A helical surface that mixes nonpolar side chains with charged and polar ones poses a chemical problem: covering hydrocarbon releases ordered water, but covering a polar group costs energy unless it finds a new partner. The surface here belongs to a four-helix bundle protein from Chitinophaga, possibly one domain of a larger protein, and the binder is a 119-residue nanobody. Nothing has been measured, and all structures and binding effects are model predictions.

Target: MFGIRTVKLFLYMKKKGTEQVLMRQLLKSGTSIGANIEEAVGASSQRDFIYKLDISCRETRETIFWLKLLRDTQILEQKIAASMLKDSEELARIIGSIQKSIKSRNNKTTPNS

Starting nanobody: QVQLQESGGGLVQAGGSLRLSCAASGTIVSKNVMGWYRQAPGKQREWVAGILPDGSTNYADFVKGRFTISRDNAKNTVFLQMNSLKPEDTAVYYCNRFGAATIFGPAPWGKGTQVTVSS

Predicted structure:
Amino acid sequence: MFGIRTVKLFLYMKKKGTEQVLMRQLLKSGTSIGANIEEAVGASSQRDFIYKLDISCRETRETIFWLKLLRDTQILEQKIAASMLKDSEELARIIGSIQKSIKSRNNKTTPNS
Amino acid sequence: QVQLQESGGGLVQAGGSLRLSCAASGTIVSKNVMGWYRQAPGKQREWVAGILPDGSTNYADFVKGRFTISRDNAKNTVFLQMNSLKPEDTAVYYCNRFGAATIFGPAPWGKGTQVTVSS
Repeated sequence: MFGIRTVKLFLYMKKKGTEQVLMRQLLKSGTSIGANIEEAVGASSQRDFIYKLDISCRETRETIFWLKLLRDTQILEQKIAASMLKDSEELARIIGSIQKSIKSRNNKTTPNS
Repeated sequence: QVQLQESGGGLVQAGGSLRLSCAASGTIVSKNVMGWYRQAPGKQREWVAGILPDGSTNYADFVKGRFTISRDNAKNTVFLQMNSLKPEDTAVYYCNRFGAATIFGPAPWGKGTQVTVSS
């Protein structure tokens, strides 16, 4: 019962401009991904590339969070949200694989466990 | 604008080798992070290997030691030398540059090249 009341309050506040705030958060995180990826493609070293990828990874996870929130509150149409999530989740997997590969190479000593 | 033409796939027996090529236009491979990706039927596309502008290379865990990414800057072409192939490597292989367009627009994926490894 408490969760239903919390959701109803959130939806009420949404009509007053919450949609703009949440959409701005999505735009901020999404554009940060793009900016850091473009900086990473210009990187002259693997270390700088890893650093920019780490930033992009966090922003991708944040973008996924906002997309799910906007989908589940019906602010964003289901079809649009599903398409954007598919692409964002693919990117997160790709970045994660690259990060794992680079970290393994740079850290030759594996953890004991 | 950016166009990527993969080639060099085919049918090969387990333990065999193939060399994939990716001819690029509309982008300069030596100034971009270039990568190989693969997608098996019913599976999600996964990263295989990458090469940075400085020539540094990286590989997914499942590929370590068997594949080598390289490039020919004069031909604007990226390669993937695949040795010791396994049936699990069966997939369509794609090349692409890493960039912001893959996040917020239609991914500029080529047709790919089919690699089939028979047991």

Residues are numbered sequentially along each chain, without an antibody numbering scheme. Every replacement is in the binder. Each variant is made from, and compared with, the best design so far, called the incumbent.

The first variant is V33I/F104I. In the binder's CDR1, V33 packs against target V41 and F49, while F104 in CDR3 has no steady contact. Predicted stability is essentially unchanged, so the starting design remains the incumbent. The isoleucine at 33 keeps valine's partners and the one at 104 reaches target R5, but binder D61 stops packing against target K100. The extra methylene at 33 seems to be tolerated without adding anything.

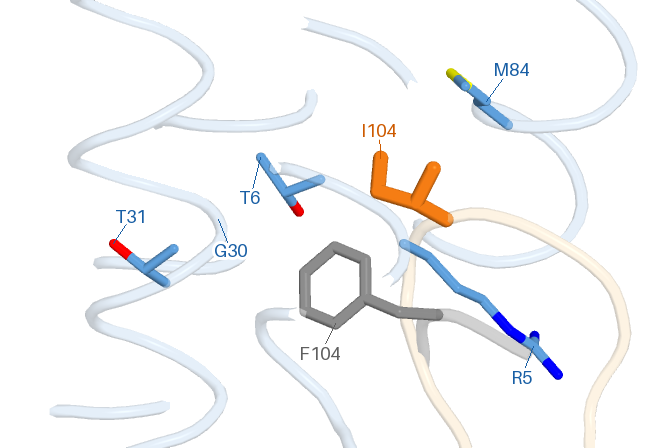
F104I is shown near target R5, G30 and M84, with the old side chain gray, the new one orange and target residues blue. The close-ups each come from a single predicted structure, whose polar contacts are dashed; only those that persist from model to model count as bonds in the text.

G99S/I103N alters two CDR3 residues: G99 grazes target I37 and E38, and I103 rests on target L91. The pair is computed to be unfavorable and is dropped. No reliable pose emerges, so any explanation is tentative: an amide is a poor partner for leucine, and serine may crowd the space that glycine leaves open.

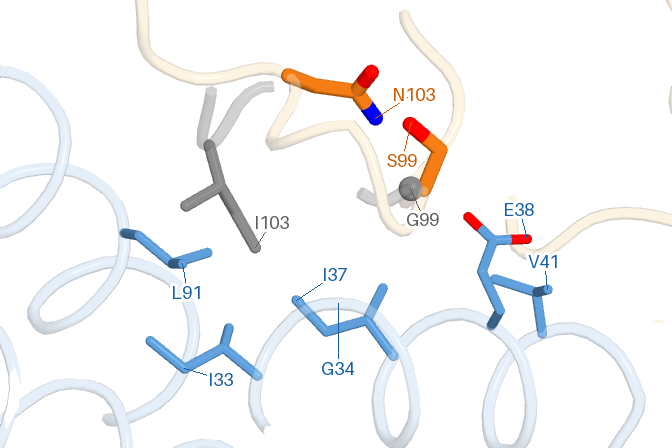
G99S and I103N are overlaid on the earlier pose, near target I37, E38 and L91.

In N58G/I103V, the CDR2 residue N58 gives up a side chain that hydrogen-bonds to target Q46 and packs against target I102, while I103, beside target L91, is shortened. The computed effect is neutral, and the incumbent stays. Glycine only brushes target S101, whereas valine keeps target L91 and adds S88. Asparagine's hydrogen bond may be worth little, although the two replacements could offset each other.

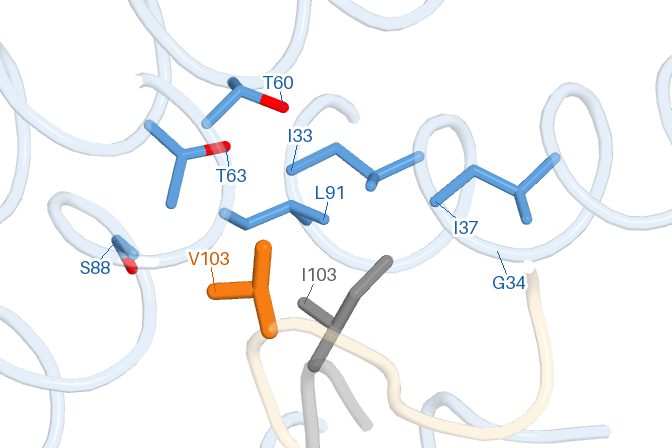
I103V is shown with target I37, S88 and L91.

F98K/I103H replaces the CDR3 phenylalanine lying against target I37 and L53, along with the isoleucine on target L91. This variant is predicted to destabilize the complex severely, and the model cannot place it with confidence. A likely cause is that a charged amine and a polar ring would shed water to face hydrocarbon, which offers no hydrogen bonds in return.

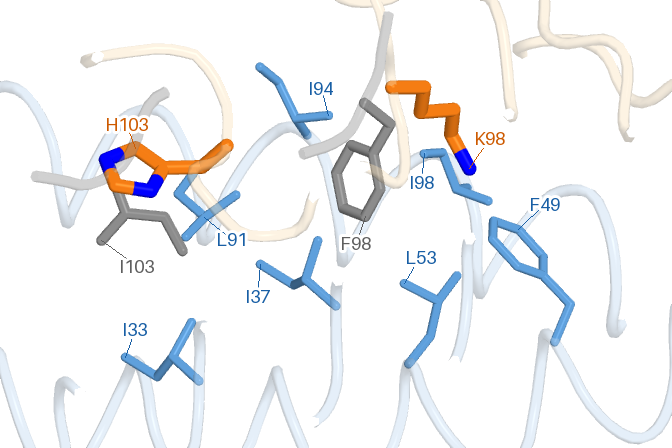
F98K and I103H are overlaid on the earlier pose, among target I37, L53 and L91.

A101S/P106I changes two CDR3 residues that make no steady contact with the target. Together they are predicted to stabilize the complex, and the variant becomes the incumbent. The contacts do not explain why: the serine has no steady partner, the isoleucine just reaches target M1, and binder N58 loses its packing against target I102. Removing proline's backbone constraint may let the loop settle differently.

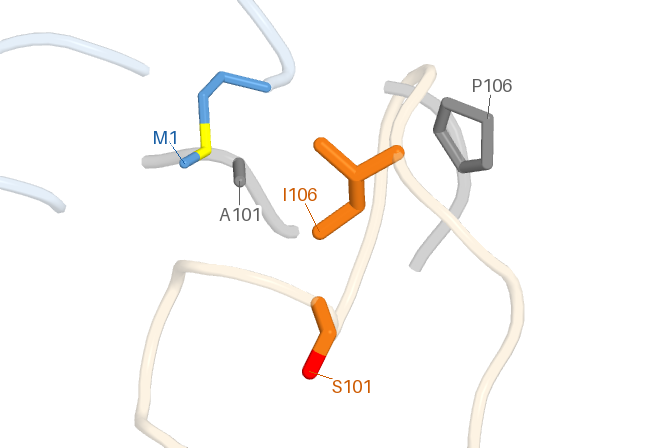
P106I and A101S are shown with target M1, the old binder overlaid on the new pose.

L52I/N58L lies in CDR2, where L52 packs against target Q46 and F49 and N58 hydrogen-bonds to target Q46. The result is computed to be favorable, and both replacements are carried forward. Isoleucine keeps the same partners, while the new leucine trades the hydrogen bond for packing against target F49 and I102. Binder D54 gains contact with target S45 and a hydrogen bond to the backbone of target Q46, and binder F98 reaches target V41. Better nonpolar coverage around target F49 plausibly helps, though neither replacement is tested alone.

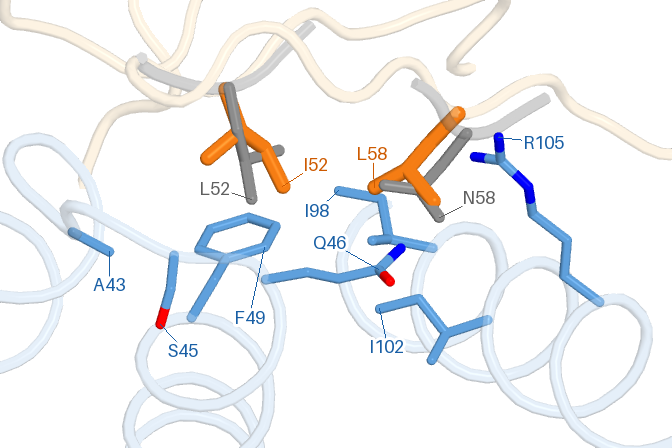
L52I and N58L are shown with target Q46, F49 and I102.

Next comes V33I/L58S. Binder V33 packs against target V41 and F49 and now shares a backbone hydrogen bond with that valine; binder L58 covers target F49 and I102. A large destabilization is predicted, with no dependable pose. Because V33I was tolerated earlier, suspicion falls on the loss of leucine's nonpolar surface, although the context of position 33 has also changed.

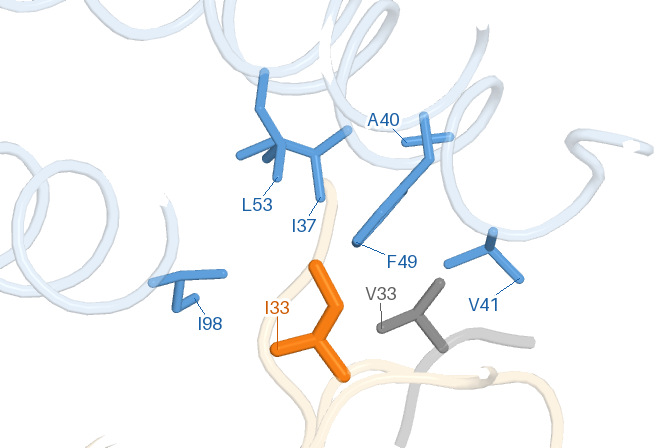
V33I is shown near target I37, V41 and F49.

K31L/A100S involves CDR1's K31, which skims target V41 and G42, and CDR3's A100, which has no steady partner in the incumbent. The combination is computed to be unfavorable. Leucine makes only the same glancing contacts, serine packs against target E38, and binder F98 loses target V41. A gain at the edge may fail to repay lost nonpolar packing.

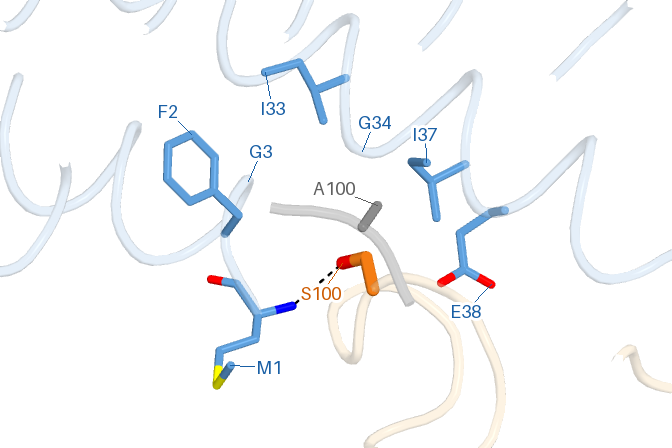
A100S is shown with target G34, I37 and E38.

In I52L/T102R/I103T, binder I52 starts against target Q46 and F49, T102 has no steady contact, and I103 now lies on target M84. These replacements are predicted to destabilize the complex. Leucine retains only target F49, and binder D54 loses its hold on target S45 and Q46. The arginine's backbone hydrogen-bonds to that of target M1, which the threonine also brushes. That bond apparently cannot make up for the contacts lost in both loops.

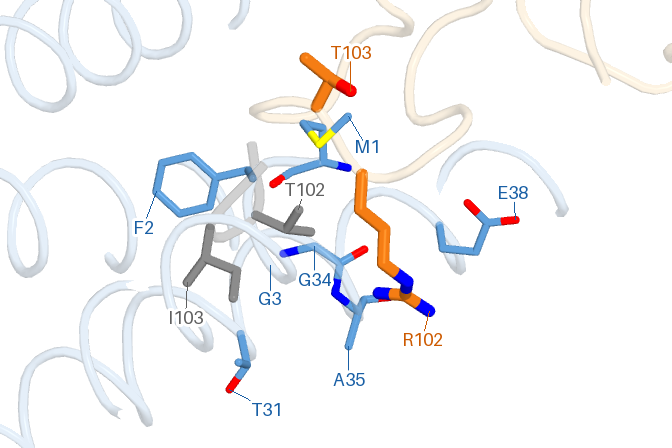
T102R and I103T are shown near target M1, G34 and E38, the old binder overlaid on the new pose.

I28T/F98L/I103L combines a CDR1 position lacking steady contact with two CDR3 residues: F98, now spanning target I37, V41, F49, L53, I95 and I98, and I103, on target M84. The computed effect is unfavorable. Threonine remains without a partner, leucine 98 touches only target F49 and I98, and leucine 103 moves to target I33 and D87. The loop seems to sit differently, and the cost cannot be assigned to one replacement.

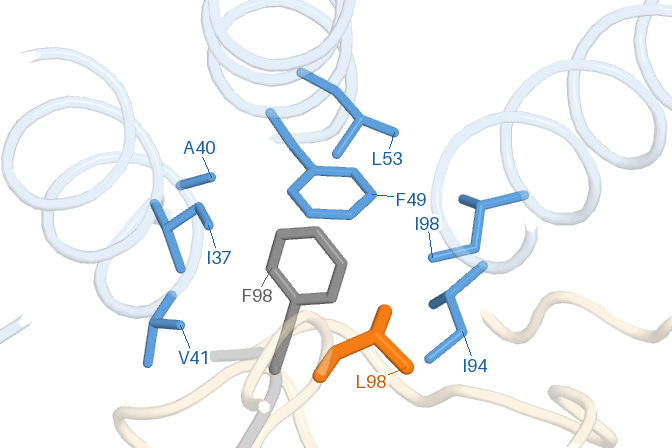
F98L is shown among target I37, F49, L53 and I98.

V33K/A100N replaces the valine against target V41 and F49 and an alanine with no steady contact. The variant is computed to be strongly unfavorable, and its pose is uncertain. Lysine is the likelier culprit, since it brings a long, charged side chain to a position between nonpolar neighbors.

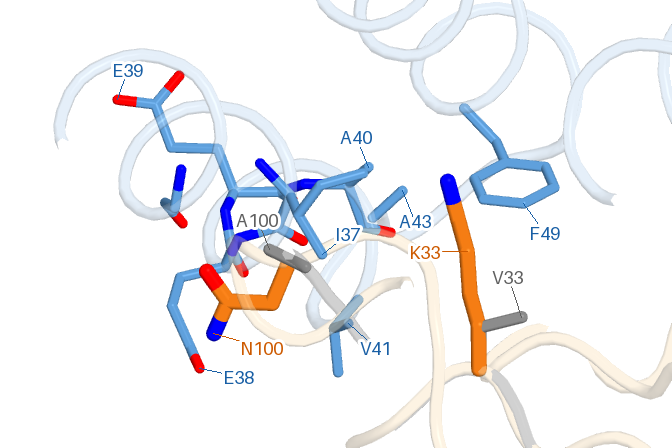
V33K and A100N are overlaid on the earlier pose, near target E38, V41 and F49.

I52L/F98I/S101A alters the isoleucine on target Q46 and F49, the phenylalanine in the target's nonpolar patch, and a serine that grazes target D87. It is predicted to destabilize the complex greatly. Leucine keeps both partners, but binder D54 again loses target S45 and Q46, and alanine merely brushes target I37. The isoleucine at 98 retains only target I98; branching close to the backbone may keep it from reaching target I37 and L53.

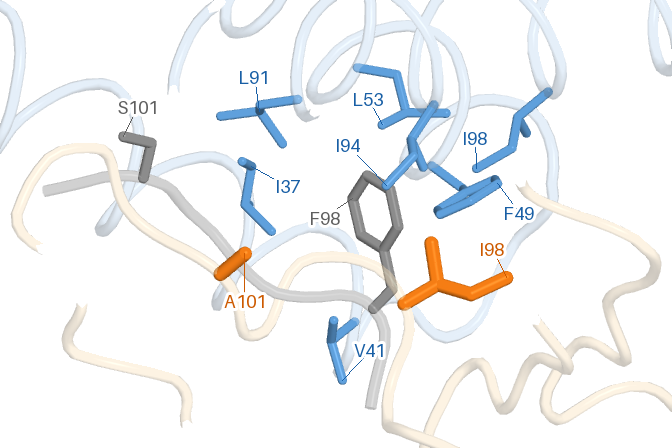
F98I and S101A are shown with target I37, L53 and I98.

With L58A/A100R/S101V, the residues replaced are the leucine on target F49 and I102, the unpartnered alanine, and the serine near target D87. The set is computed to be unfavorable. Alanine only grazes target S101, arginine skims target M1 and E38, and valine packs against target L91. Binder I103 gains target G30, but target V41 loses its backbone bond to binder V33 and its contact with binder F98. The CDR3 gains probably fall short of these losses and of leucine's missing packing.

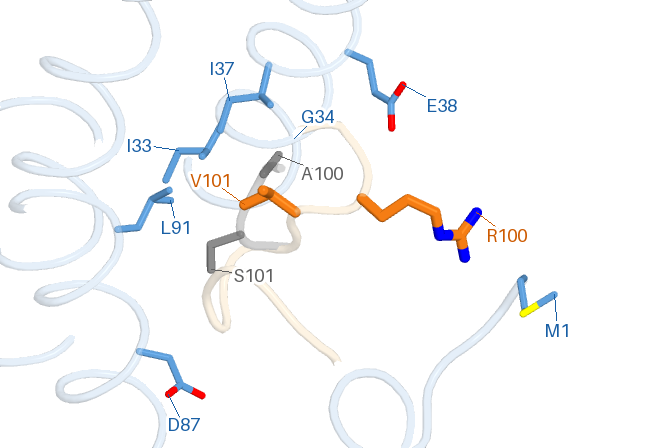
A100R and S101V are shown near target M1, E38 and L91.

L58F/F98I puts a ring where leucine meets target F49 and I102, and removes the ring that spans the patch around target I37 and L53. The predicted destabilization is large. Phenylalanine 58 keeps leucine's partners and adds target I98, yet isoleucine 98 again touches only target I98. This repeated loss points toward F98I, without clearing L58F.

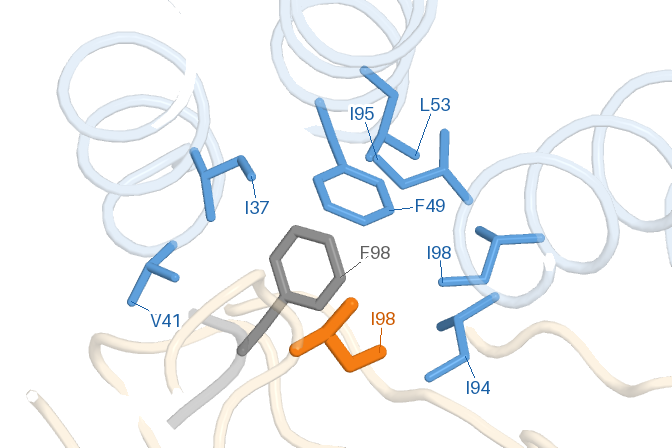
F98I is shown among target I37, F49, L53 and I98.

I52Y/L58Q/S101V changes both CDR2 side chains that lie on target F49, plus the serine near target D87. The outcome is computed to be highly unfavorable. Tyrosine keeps target Q46 and F49; glutamine leaves target F49, packs against target S101 and I102, and hydrogen-bonds to the backbone of target I98; valine grazes target F2. Binder N32 and V33 both lose target V41, suggesting that the altered CDR2 displaces neighboring CDR1.

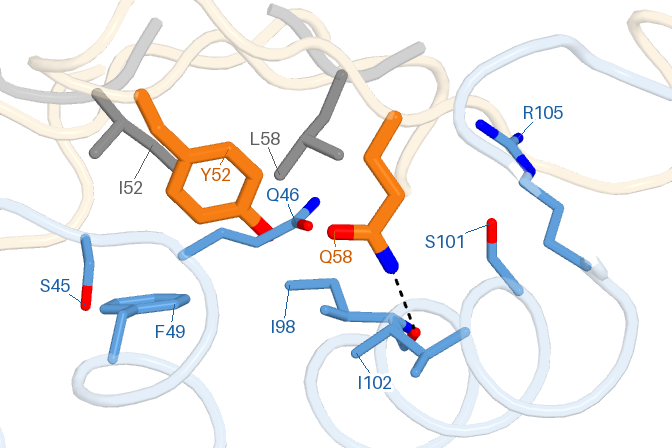
I52Y and L58Q are shown with target Q46, F49, I98 and I102.

In I52L/S101A/I103L, the outgoing residues touch target Q46 and F49, D87 (lightly), and M84, respectively. Although chemically conservative, the replacements are predicted to destabilize the complex sharply. The pose shifts: leucine 103 packs against target I37, L91 and I94, binder A100 engages target E38, which the new alanine also brushes, and binder F104 meets target F2. Meanwhile leucine 52 scarcely reaches its partners, and CDR1 loses its grip on target V41. CDR3 appears to gain at the other loops' expense.

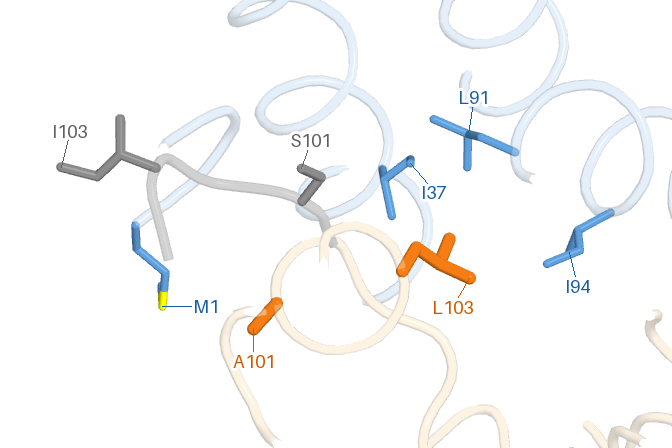
S101A and I103L are shown near target I37, L91 and I94, the old binder overlaid on the new pose.

D54S/T57A/L58Y lies entirely in CDR2. D54 contacts target S45 and the backbone of target Q46, T57 hydrogen-bonds through its backbone to target R105, and L58 covers target F49 and I102. The trio is computed to be unfavorable. In a shifted pose, serine has no steady partner, alanine keeps the backbone bond, and tyrosine hydrogen-bonds to target Q46 and packs against target I102 and R105. Binder V33, W47 and I52 each lose an interaction, so tyrosine's bond probably comes at the cost of the overall fit.

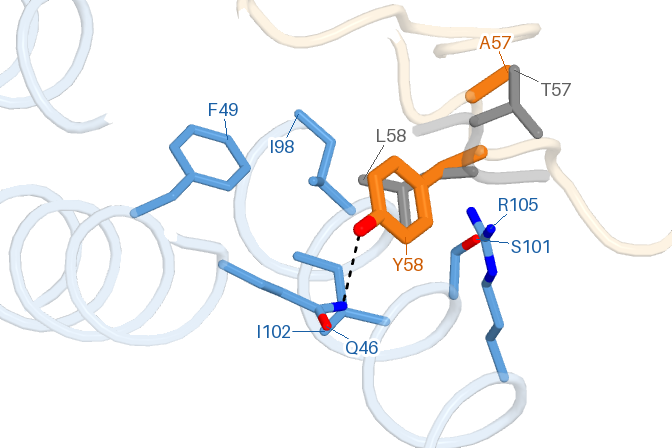
T57A and L58Y are shown with target Q46, I102 and R105.

I52R/F98Y replaces the isoleucine on target Q46 and F49 and the phenylalanine in the nonpolar patch. A severe destabilization is predicted, and no trustworthy pose is found. Either a charge against target F49 or an unpaired hydroxyl among aliphatic side chains could be responsible.

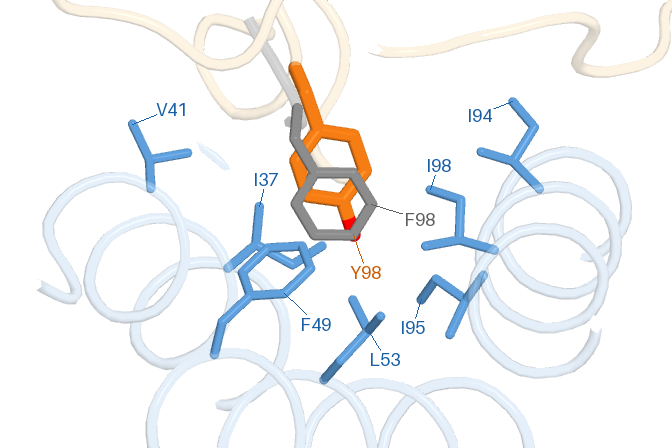
F98Y is shown among target I37, F49, L53 and I98.

F98L/A100G/T102E changes that same phenylalanine and two CDR3 residues without steady contacts. This variant is predicted to stabilize the complex greatly and becomes the incumbent. Leucine now packs against target I37 and L53, both of which it missed in I28T/F98L/I103L. Glycine grazes target E90 and glutamate grazes target D87, hardly an attractive pairing for the latter. However, binder S101 hydrogen-bonds to target D87 and binder F104 packs against target I33, while binder W47 loses target I94. Glycine's flexibility and a smaller residue at 98 may let the loop reseat, but no single replacement can be credited.

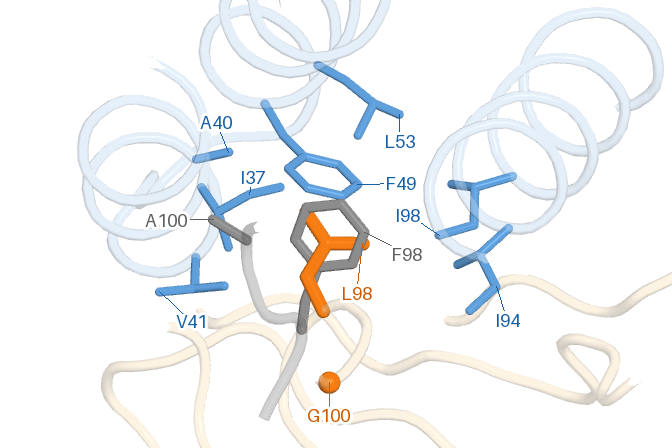
F98L and A100G are shown with target I37, L53 and I94.

This incumbent is the best design overall. It carries L52I/N58L/F98L/A100G/A101S/T102E/P106I, has a confidently modelled interface, and is computed to be far more favorable than the start.

Final nanobody: QVQLQESGGGLVQAGGSLRLSCAASGTIVSKNVMGWYRQAPGKQREWVAGIIPDGSTLYADFVKGRFTISRDNAKNTVFLQMNSLKPEDTAVYYCNRLGGSEIFGIAPWGKGTQVTVSS

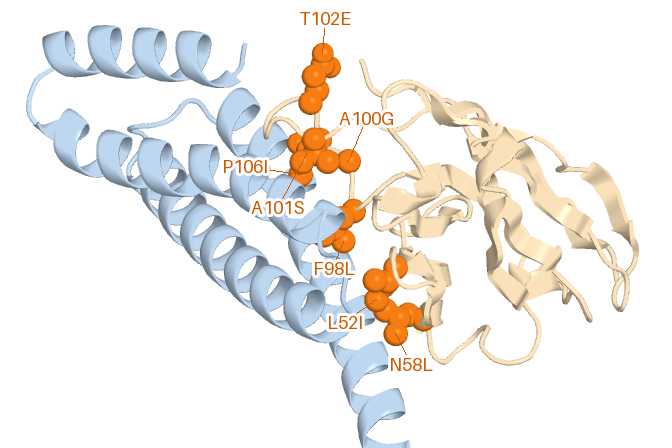
The final complex is shown with the target pale blue, the binder pale orange and the replaced side chains as orange spheres.

For this target, the predictions favor nonpolar side chains of the right shape across the center. Binder position 98 should reach target I37 and L53, as phenylalanine does and as leucine does in a suitable loop. Valine at 33 and isoleucine at 52 cover target F49, with the valine also holding target V41 by packing and a backbone bond. Leucine at 58 lies on target I102. Further along CDR3, binder I103, F104 and I106 cover a surface that includes target I33, I37, M84 and L91, and framework Y37, W47 and W109 add aromatic packing around target I94 and I98.

Polar groups are favored where they find partners. Binder S101 hydrogen-bonds to target D87, binder Q44 to target R93, and the backbones of binder T57 and Y59 to target R105 and S101. Binder R45, D61 and R97 form salt bridges with target E90, K100 and E38, respectively, although these three positions were never varied.

Because replacements always came in combination, the cautions are inferences. The predictions argue against charge at 33, 52 or 98, isoleucine at 98, polar side chains at 103, and departures from isoleucine 52 and leucine 58 once both are in place. They also disfavor new contacts gained by loosening the hold on target V41, Q46 and F49.